# Shaping an antibody against ZapA

An aspartate juts from a helix of ZapA, a cell division protein from Alphaproteobacteria, placing a negative charge near a patch of isoleucine and leucine. This mixed surface is the site for our antibody Fv, with its heavy (VH) and light (VL) variable domains.

Target sequence: MPEVDIIINNREHKIACSEGEENRVKELANLLNEEVSNIANTIGQIGDVKLMVLAAITILDKNQDILDEAVKNIDDSTKKLEKIFNIIDKQ

Starting design: VH: EVQLVQSGAEVKKPGSSVKVSCKASGGRRIIHPSSWVRQAPGQGLEWMGAITAIVDVANYAQKFQGRVTITADESTSTAYMELSSLRSEDTAVYYCARDEYIDPFLAYWGQGTLVTVSS VL: NFMLTQPHSVSESPGKTVTISCTRSSGSIGDNNVQWYQQRPGSAPTTVIYENDKRPSGVPDRFSGSIDSSSNSASLTISGLKTEDEADYYCQSHDTEQVAMIFGGGTKLTVL

Numbering runs sequentially along each chain, not by an antibody scheme. Antibody residues carry a VH or VL label, while unlabelled ones, like that aspartate, Asp65, belong to ZapA. All structures and binding effects here are predictions, not experimental findings. Each trial applies script-chosen replacements to the best design so far, called the reference.

## 1. VH Y101P

VH Tyr101, in CDR-H3, rests against Thr58, Asp61 and Lys62 and hydrogen-bonds to Asp65. In our computational screen, Y101P is predicted to weaken binding, so the reference stays.

The variant cannot be placed reliably on ZapA. Proline lacks the aromatic ring and hydroxyl and restricts the backbone, any of which could matter.

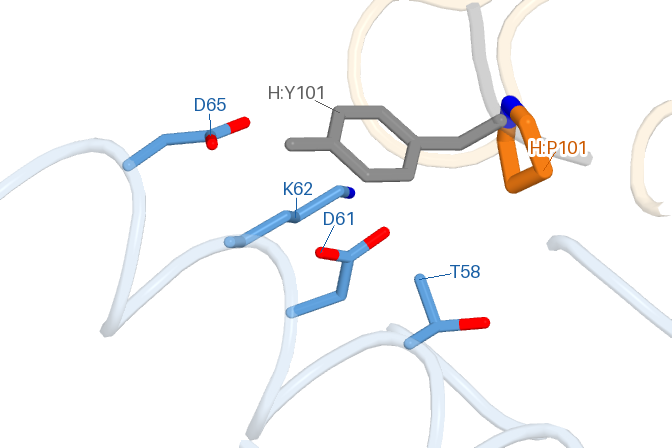
VH Y101P laid onto the reference pose, with the old side chain gray, the new one orange, and ZapA's Thr58, Asp61, Lys62 and Asp65 blue. In every panel, a dashed line is a polar contact in that particular model; the discussion ignores those that don't recur across predictions.

## 2. VH E100K

VH Glu100 holds its negative charge close to Asp65. What happens to predicted binding with E100K is that it goes up, making this the new reference.

The lysine forms a salt bridge with Asp65, so the likely gain is repulsion turned into attraction. Nearby, VH Arg28 gains a bridge to Asp61, while VH Arg29 loses its own to Asp65.

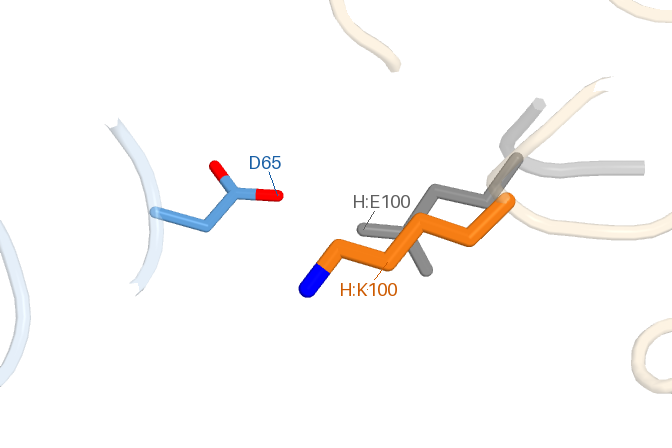
VH E100K beside ZapA's Asp65.

## 3. VH T52S, V57Y and Y101A

VH Thr52 leans on Ile43, VH Val57 grazes Ile43 and Ile46, and VH Tyr101 engages Lys62 and Asp65. With these replacements tried together, binding drops sharply, per the model, and none is kept.

No dependable pose emerges. Losing the tyrosine is a plausible cause given trial 1, though the other changes may contribute.

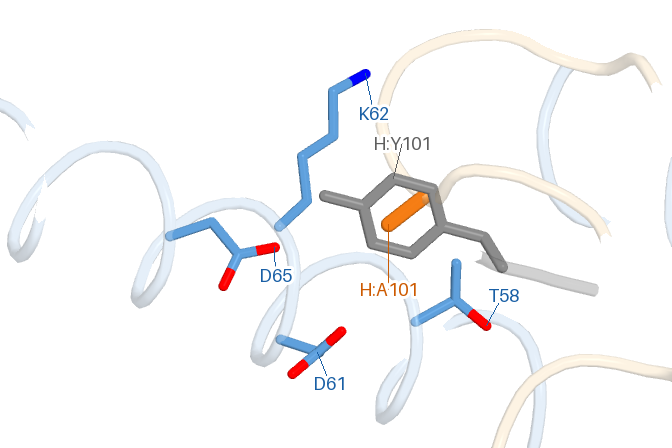
VH Y101A with ZapA's Thr58, Asp61, Lys62 and Asp65.

## 4. VH K100R and I102N, VL T96R

VH Lys100 pairs with Asp65, VH Ile102 nestles against Ile39, Thr42 and Leu54, and VL Thr96 hydrogen-bonds to Asn41. For this combination, the model expects binding to fall steeply, so the reference stands.

The new contacts are too uncertain to read. Arginine preserves the charge at VH 100, so suspicion falls more on putting polar asparagine against a greasy patch, or a bulky arginine beside Asn41.

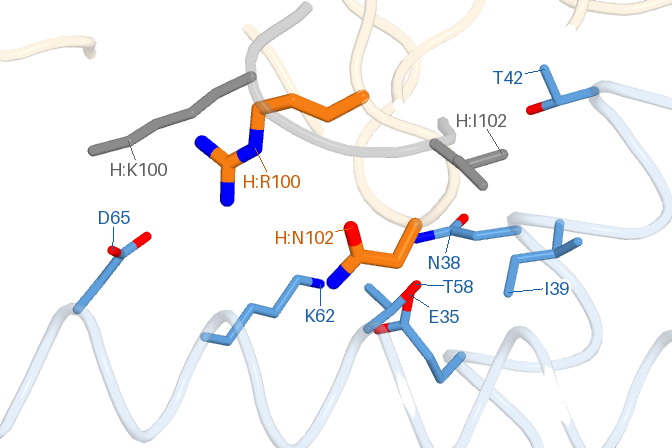
VH I102N and K100R laid onto the reference pose, near ZapA residues including Asn38, Ile39, Thr42 and Asp65.

## 5. VH N59Y, VL H94S and V99S

VH Asn59 brushes Thr42 and Ile43, VL His94 lies against Asn41, and VL Val99 covers Ile43 and Gly44. With the three replacements introduced, predicted affinity falls a long way, and they are discarded.

The model finds no convincing placement. Two small serines may strip packing from CDR-L3, and the tyrosine may crowd its surroundings.

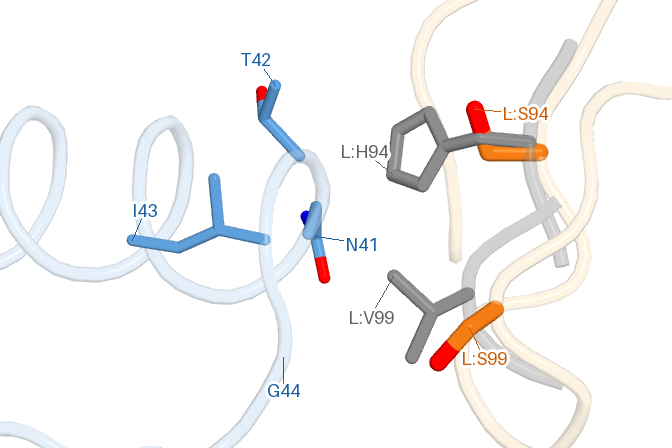
VL V99S and H94S with ZapA's Asn41, Thr42, Ile43 and Gly44.

## 6. VL T96S

VL Thr96 makes a hydrogen bond to Asn41. In our screen, T96S is predicted to leave binding about the same, and the reference keeps threonine.

Serine makes the same bond, suggesting that threonine's extra methyl group adds little here.

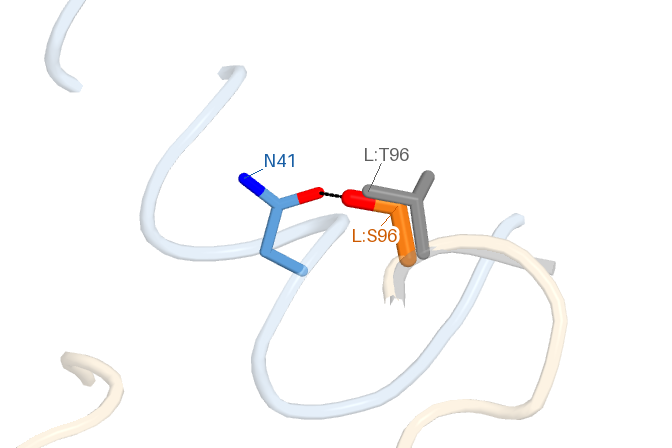
VL T96S beside ZapA's Asn41.

## 7. VH V55T, Y101R and I102V

VH Val55 sits on Ile46 and Leu54, VH Tyr101 meets Lys62 and Asp65, and VH Ile102 contacts Ile39, Thr42 and Leu54. What happens to modelled binding is that it goes far down, leaving the reference in place.

There is no trustworthy pose. All three replacements alter side chains that pack against ZapA, and any attraction between arginine and the aspartates apparently fails to compensate.

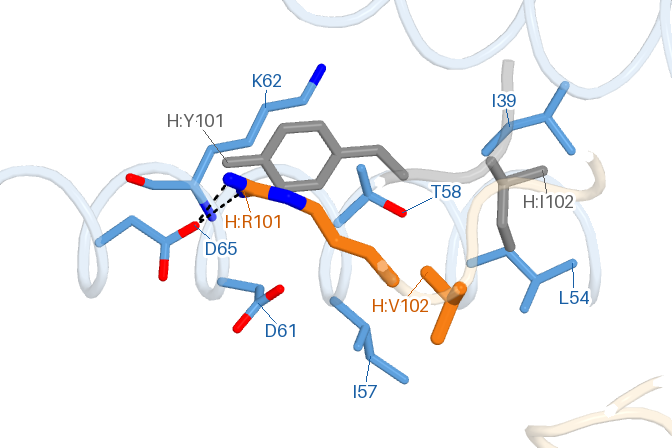
VH Y101R and I102V amid ZapA residues including Ile39, Leu54, Asp61 and Asp65.

## 8. VH R28H and N59I, VL H94D

VH Arg28 forms salt bridges with Asp61 and Asp65, VH Asn59 skims Thr42 and Ile43, and VL His94 touches Asn41. When this set is tried, binding drops heavily, per the model, and it is set aside.

The bound arrangement is unresolved. Histidine is mostly uncharged and probably forfeits the bridges, while aspartate may be costly to bury near Asn41.

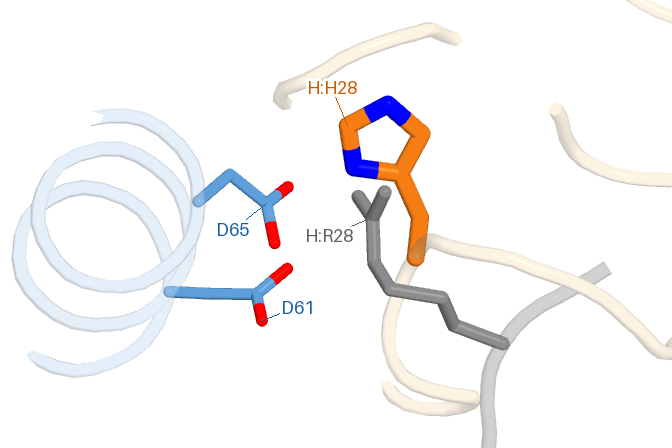
VH R28H with ZapA's Asp61 and Asp65.

## 9. VH I31V, VL N32S and D53N

In this reference, VH Ile31 and VL Asp53 have no consistent contact with ZapA, and VL Asn32 only just reaches Asn41. For these replacements, the model expects binding to hold, and the reference is unchanged.

None of the new residues engages the target steadily, which probably explains the indifference.

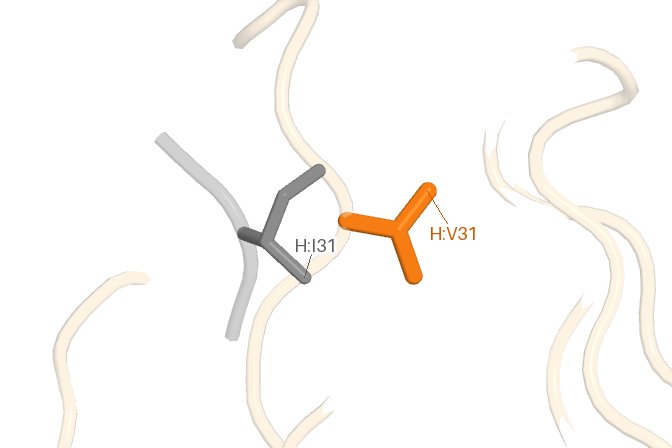
VH I31V, with no ZapA residue close enough to draw.

## 10. VH D103L, VL N32K and V99I

VH Asp103 makes a backbone hydrogen bond to Thr42, VL Asn32 grazes Asn41, and VL Val99 lies over Ile43 and Gly44. With these replacements introduced, computed affinity holds roughly steady, and they are not carried forward.

The leucine only brushes Thr42, the lysine finds no lasting partner, and the isoleucine keeps valine's contacts. That preserved packing may be enough to sustain the interface.

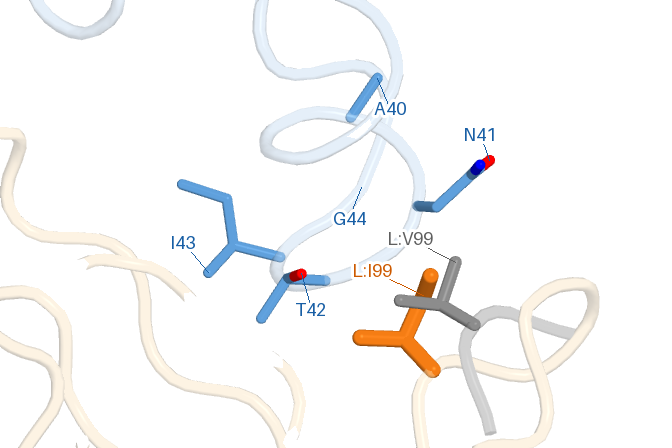
VL V99I alongside ZapA's Ala40 through Gly44.

## 11. VH N59V, VL T96N and V99Q

VH Asn59 lightly touches Thr42 and Ile43, VL Thr96 hydrogen-bonds to Asn41, and VL Val99 rests on Ile43 and Gly44. Our screen predicts that this trio weakens binding, so it is dropped.

The valine skims Ile43 and the glutamine still covers Ile43 and Gly44. The asparagine meets Asn41 without the hydrogen bond, one possible cost among three simultaneous changes.

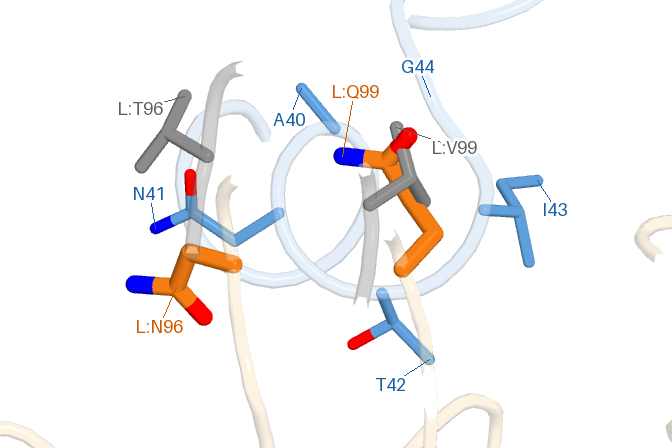
VL V99Q and T96N alongside ZapA's Ala40 through Gly44.

## 12. VH I54V and Y101N, VL T96V

VH Ile54 presses on ZapA's Leu54, VH Tyr101 contacts Lys62 and Asp65, and VL Thr96 bonds to Asn41. What happens to predicted binding here is that it goes down, and the reference remains.

VH Val54 scarcely reaches Leu54, VH Asn101 only grazes Asp61, Lys62 and Asp65, and VL Val96 touches Asn41 without a hydrogen bond. VH Arg28 and VH Lys100 lose their salt bridges as VH Arg29 takes up both aspartates. The shorter VH side chains seem to loosen the fit.

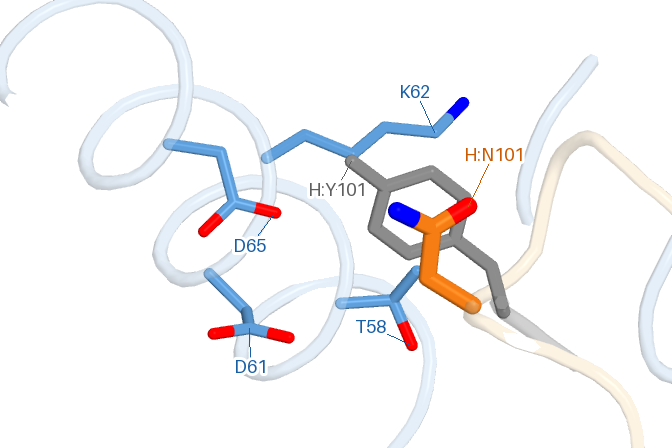
VH Y101N with ZapA's Thr58, Asp61, Lys62 and Asp65.

## 13. VH I30T and P33L, VL V99H

VH Ile30 has no stable contact, VH Pro33 sits against Thr42, and VL Val99 covers Ile43 and Gly44. With all three tried, binding rises, per the model, and the variant becomes the reference.

VL His99 spans Thr42, Ile43 and Gly44 and hydrogen-bonds to the backbone of Asn41. VH Thr30 brushes Asp61, and VH Leu33 skims Thr42 and Ile43. Elsewhere, VH Ile31 gains packing against Leu54, and VL His94 bonds to the Thr42 backbone. The added backbone bonds are an appealing explanation, but no single replacement can be credited.

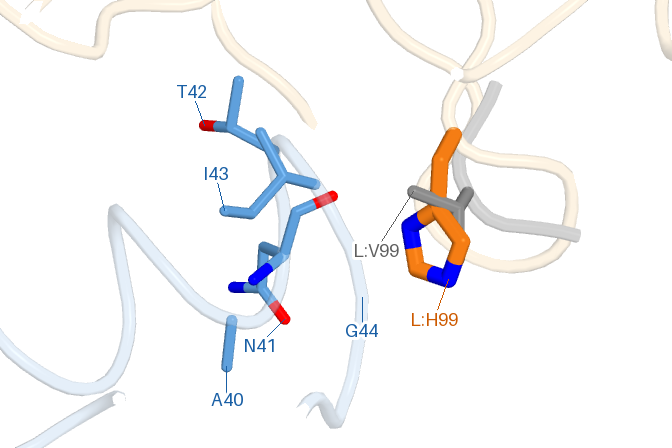
VL V99H alongside ZapA's Ala40 through Gly44.

## 14. VH I31V

VH Ile31 now lies against Leu54 and Ile57. For I31V, the model expects binding to hold, so isoleucine stays.

Valine reaches both partners, and VH Arg28 picks up a salt bridge to Asp68. Either branched hydrophobic side chain appears adequate.

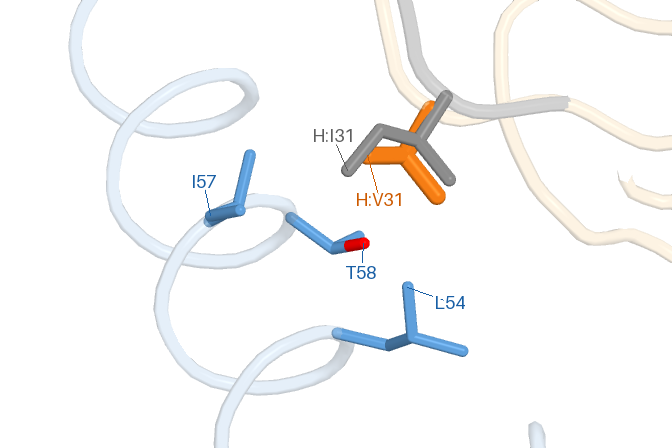
VH I31V with ZapA's Leu54, Ile57 and Thr58.

## 15. VL H94L, T96S and M101I

VL His94 rests on Thr42 and hydrogen-bonds to the backbones of Asn41 and Thr42. VL Thr96 touches Asn41, and VL Met101 has no regular target contact. With these replacements introduced, predicted affinity rises, and all three enter the reference.

VL Leu94 fits against Asn41 and Thr42, VL Ser96 stays on Asn41, and VL Ile101 makes no steady contact. VH Tyr101 loses its packing against Asp61. The contacts alone do not explain a gain that comes despite lost hydrogen bonds, though leucine may be easier to bury than histidine.

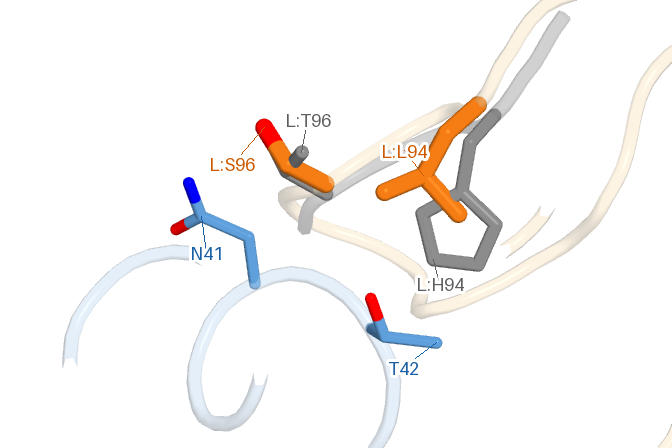
VL H94L and T96S with ZapA's Asn41 and Thr42.

## The resulting design

The best design is that of trial 15, carrying VH I30T, P33L and E100K with VL H94L, T96S, V99H and M101I. It is predicted to bind far better than the start, with moderate confidence in the modelled interface.

Final sequence: VH: EVQLVQSGAEVKKPGSSVKVSCKASGGRRTIHLSSWVRQAPGQGLEWMGAITAIVDVANYAQKFQGRVTITADESTSTAYMELSSLRSEDTAVYYCARDKYIDPFLAYWGQGTLVTVSS VL: NFMLTQPHSVSESPGKTVTISCTRSSGSIGDNNVQWYQQRPGSAPTTVIYENDKRPSGVPDRFSGSIDSSSNSASLTISGLKTEDEADYYCQSLDSEQHAIIFGGGTKLTVL

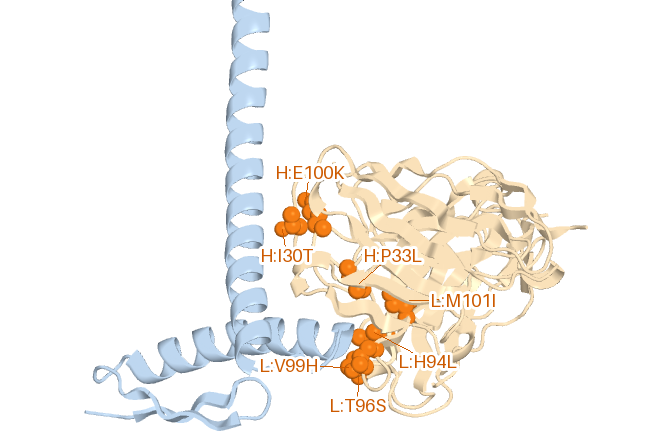
The whole final complex, with ZapA pale blue, the antibody pale orange, and side chains that differ from the start as orange spheres.

## What ZapA wants from a binder

At the acidic end of the site, the predictions favor tyrosine at VH 101, lying along Thr58 and Lys62 and hydrogen-bonding to Asp65. They also prefer lysine to glutamate at VH 100. Its salt bridge is not among the final contacts, so removing repulsion may matter as much as pairing charges.

Across the hydrophobic patch, they favor branched nonpolar side chains: VH Ile102 on Ile39 and Thr42, VH Val55 and VH Val57 on Ile46, and isoleucine or valine at VH 31 on Leu54 and Ile57. Around these, VH Thr52 and VH Asn59 hold Ile43, and VH Asp103 bonds to Asn38.

Along Asn41 to Gly44, the favored combination is leucine at VL 94, a small hydroxyl residue at VL 96, and a histidine at VL 99 that both packs and bonds to the backbone.

The predictions argue against a negative charge beside Asp65 and against replacing VH Tyr101, since every variant lacking it fares worse. More tentatively, because the evidence comes from combined replacements, they discourage a polar residue at VH 102, losing the charge of VH Arg28, and shrinking VL 94 and VL 99 together.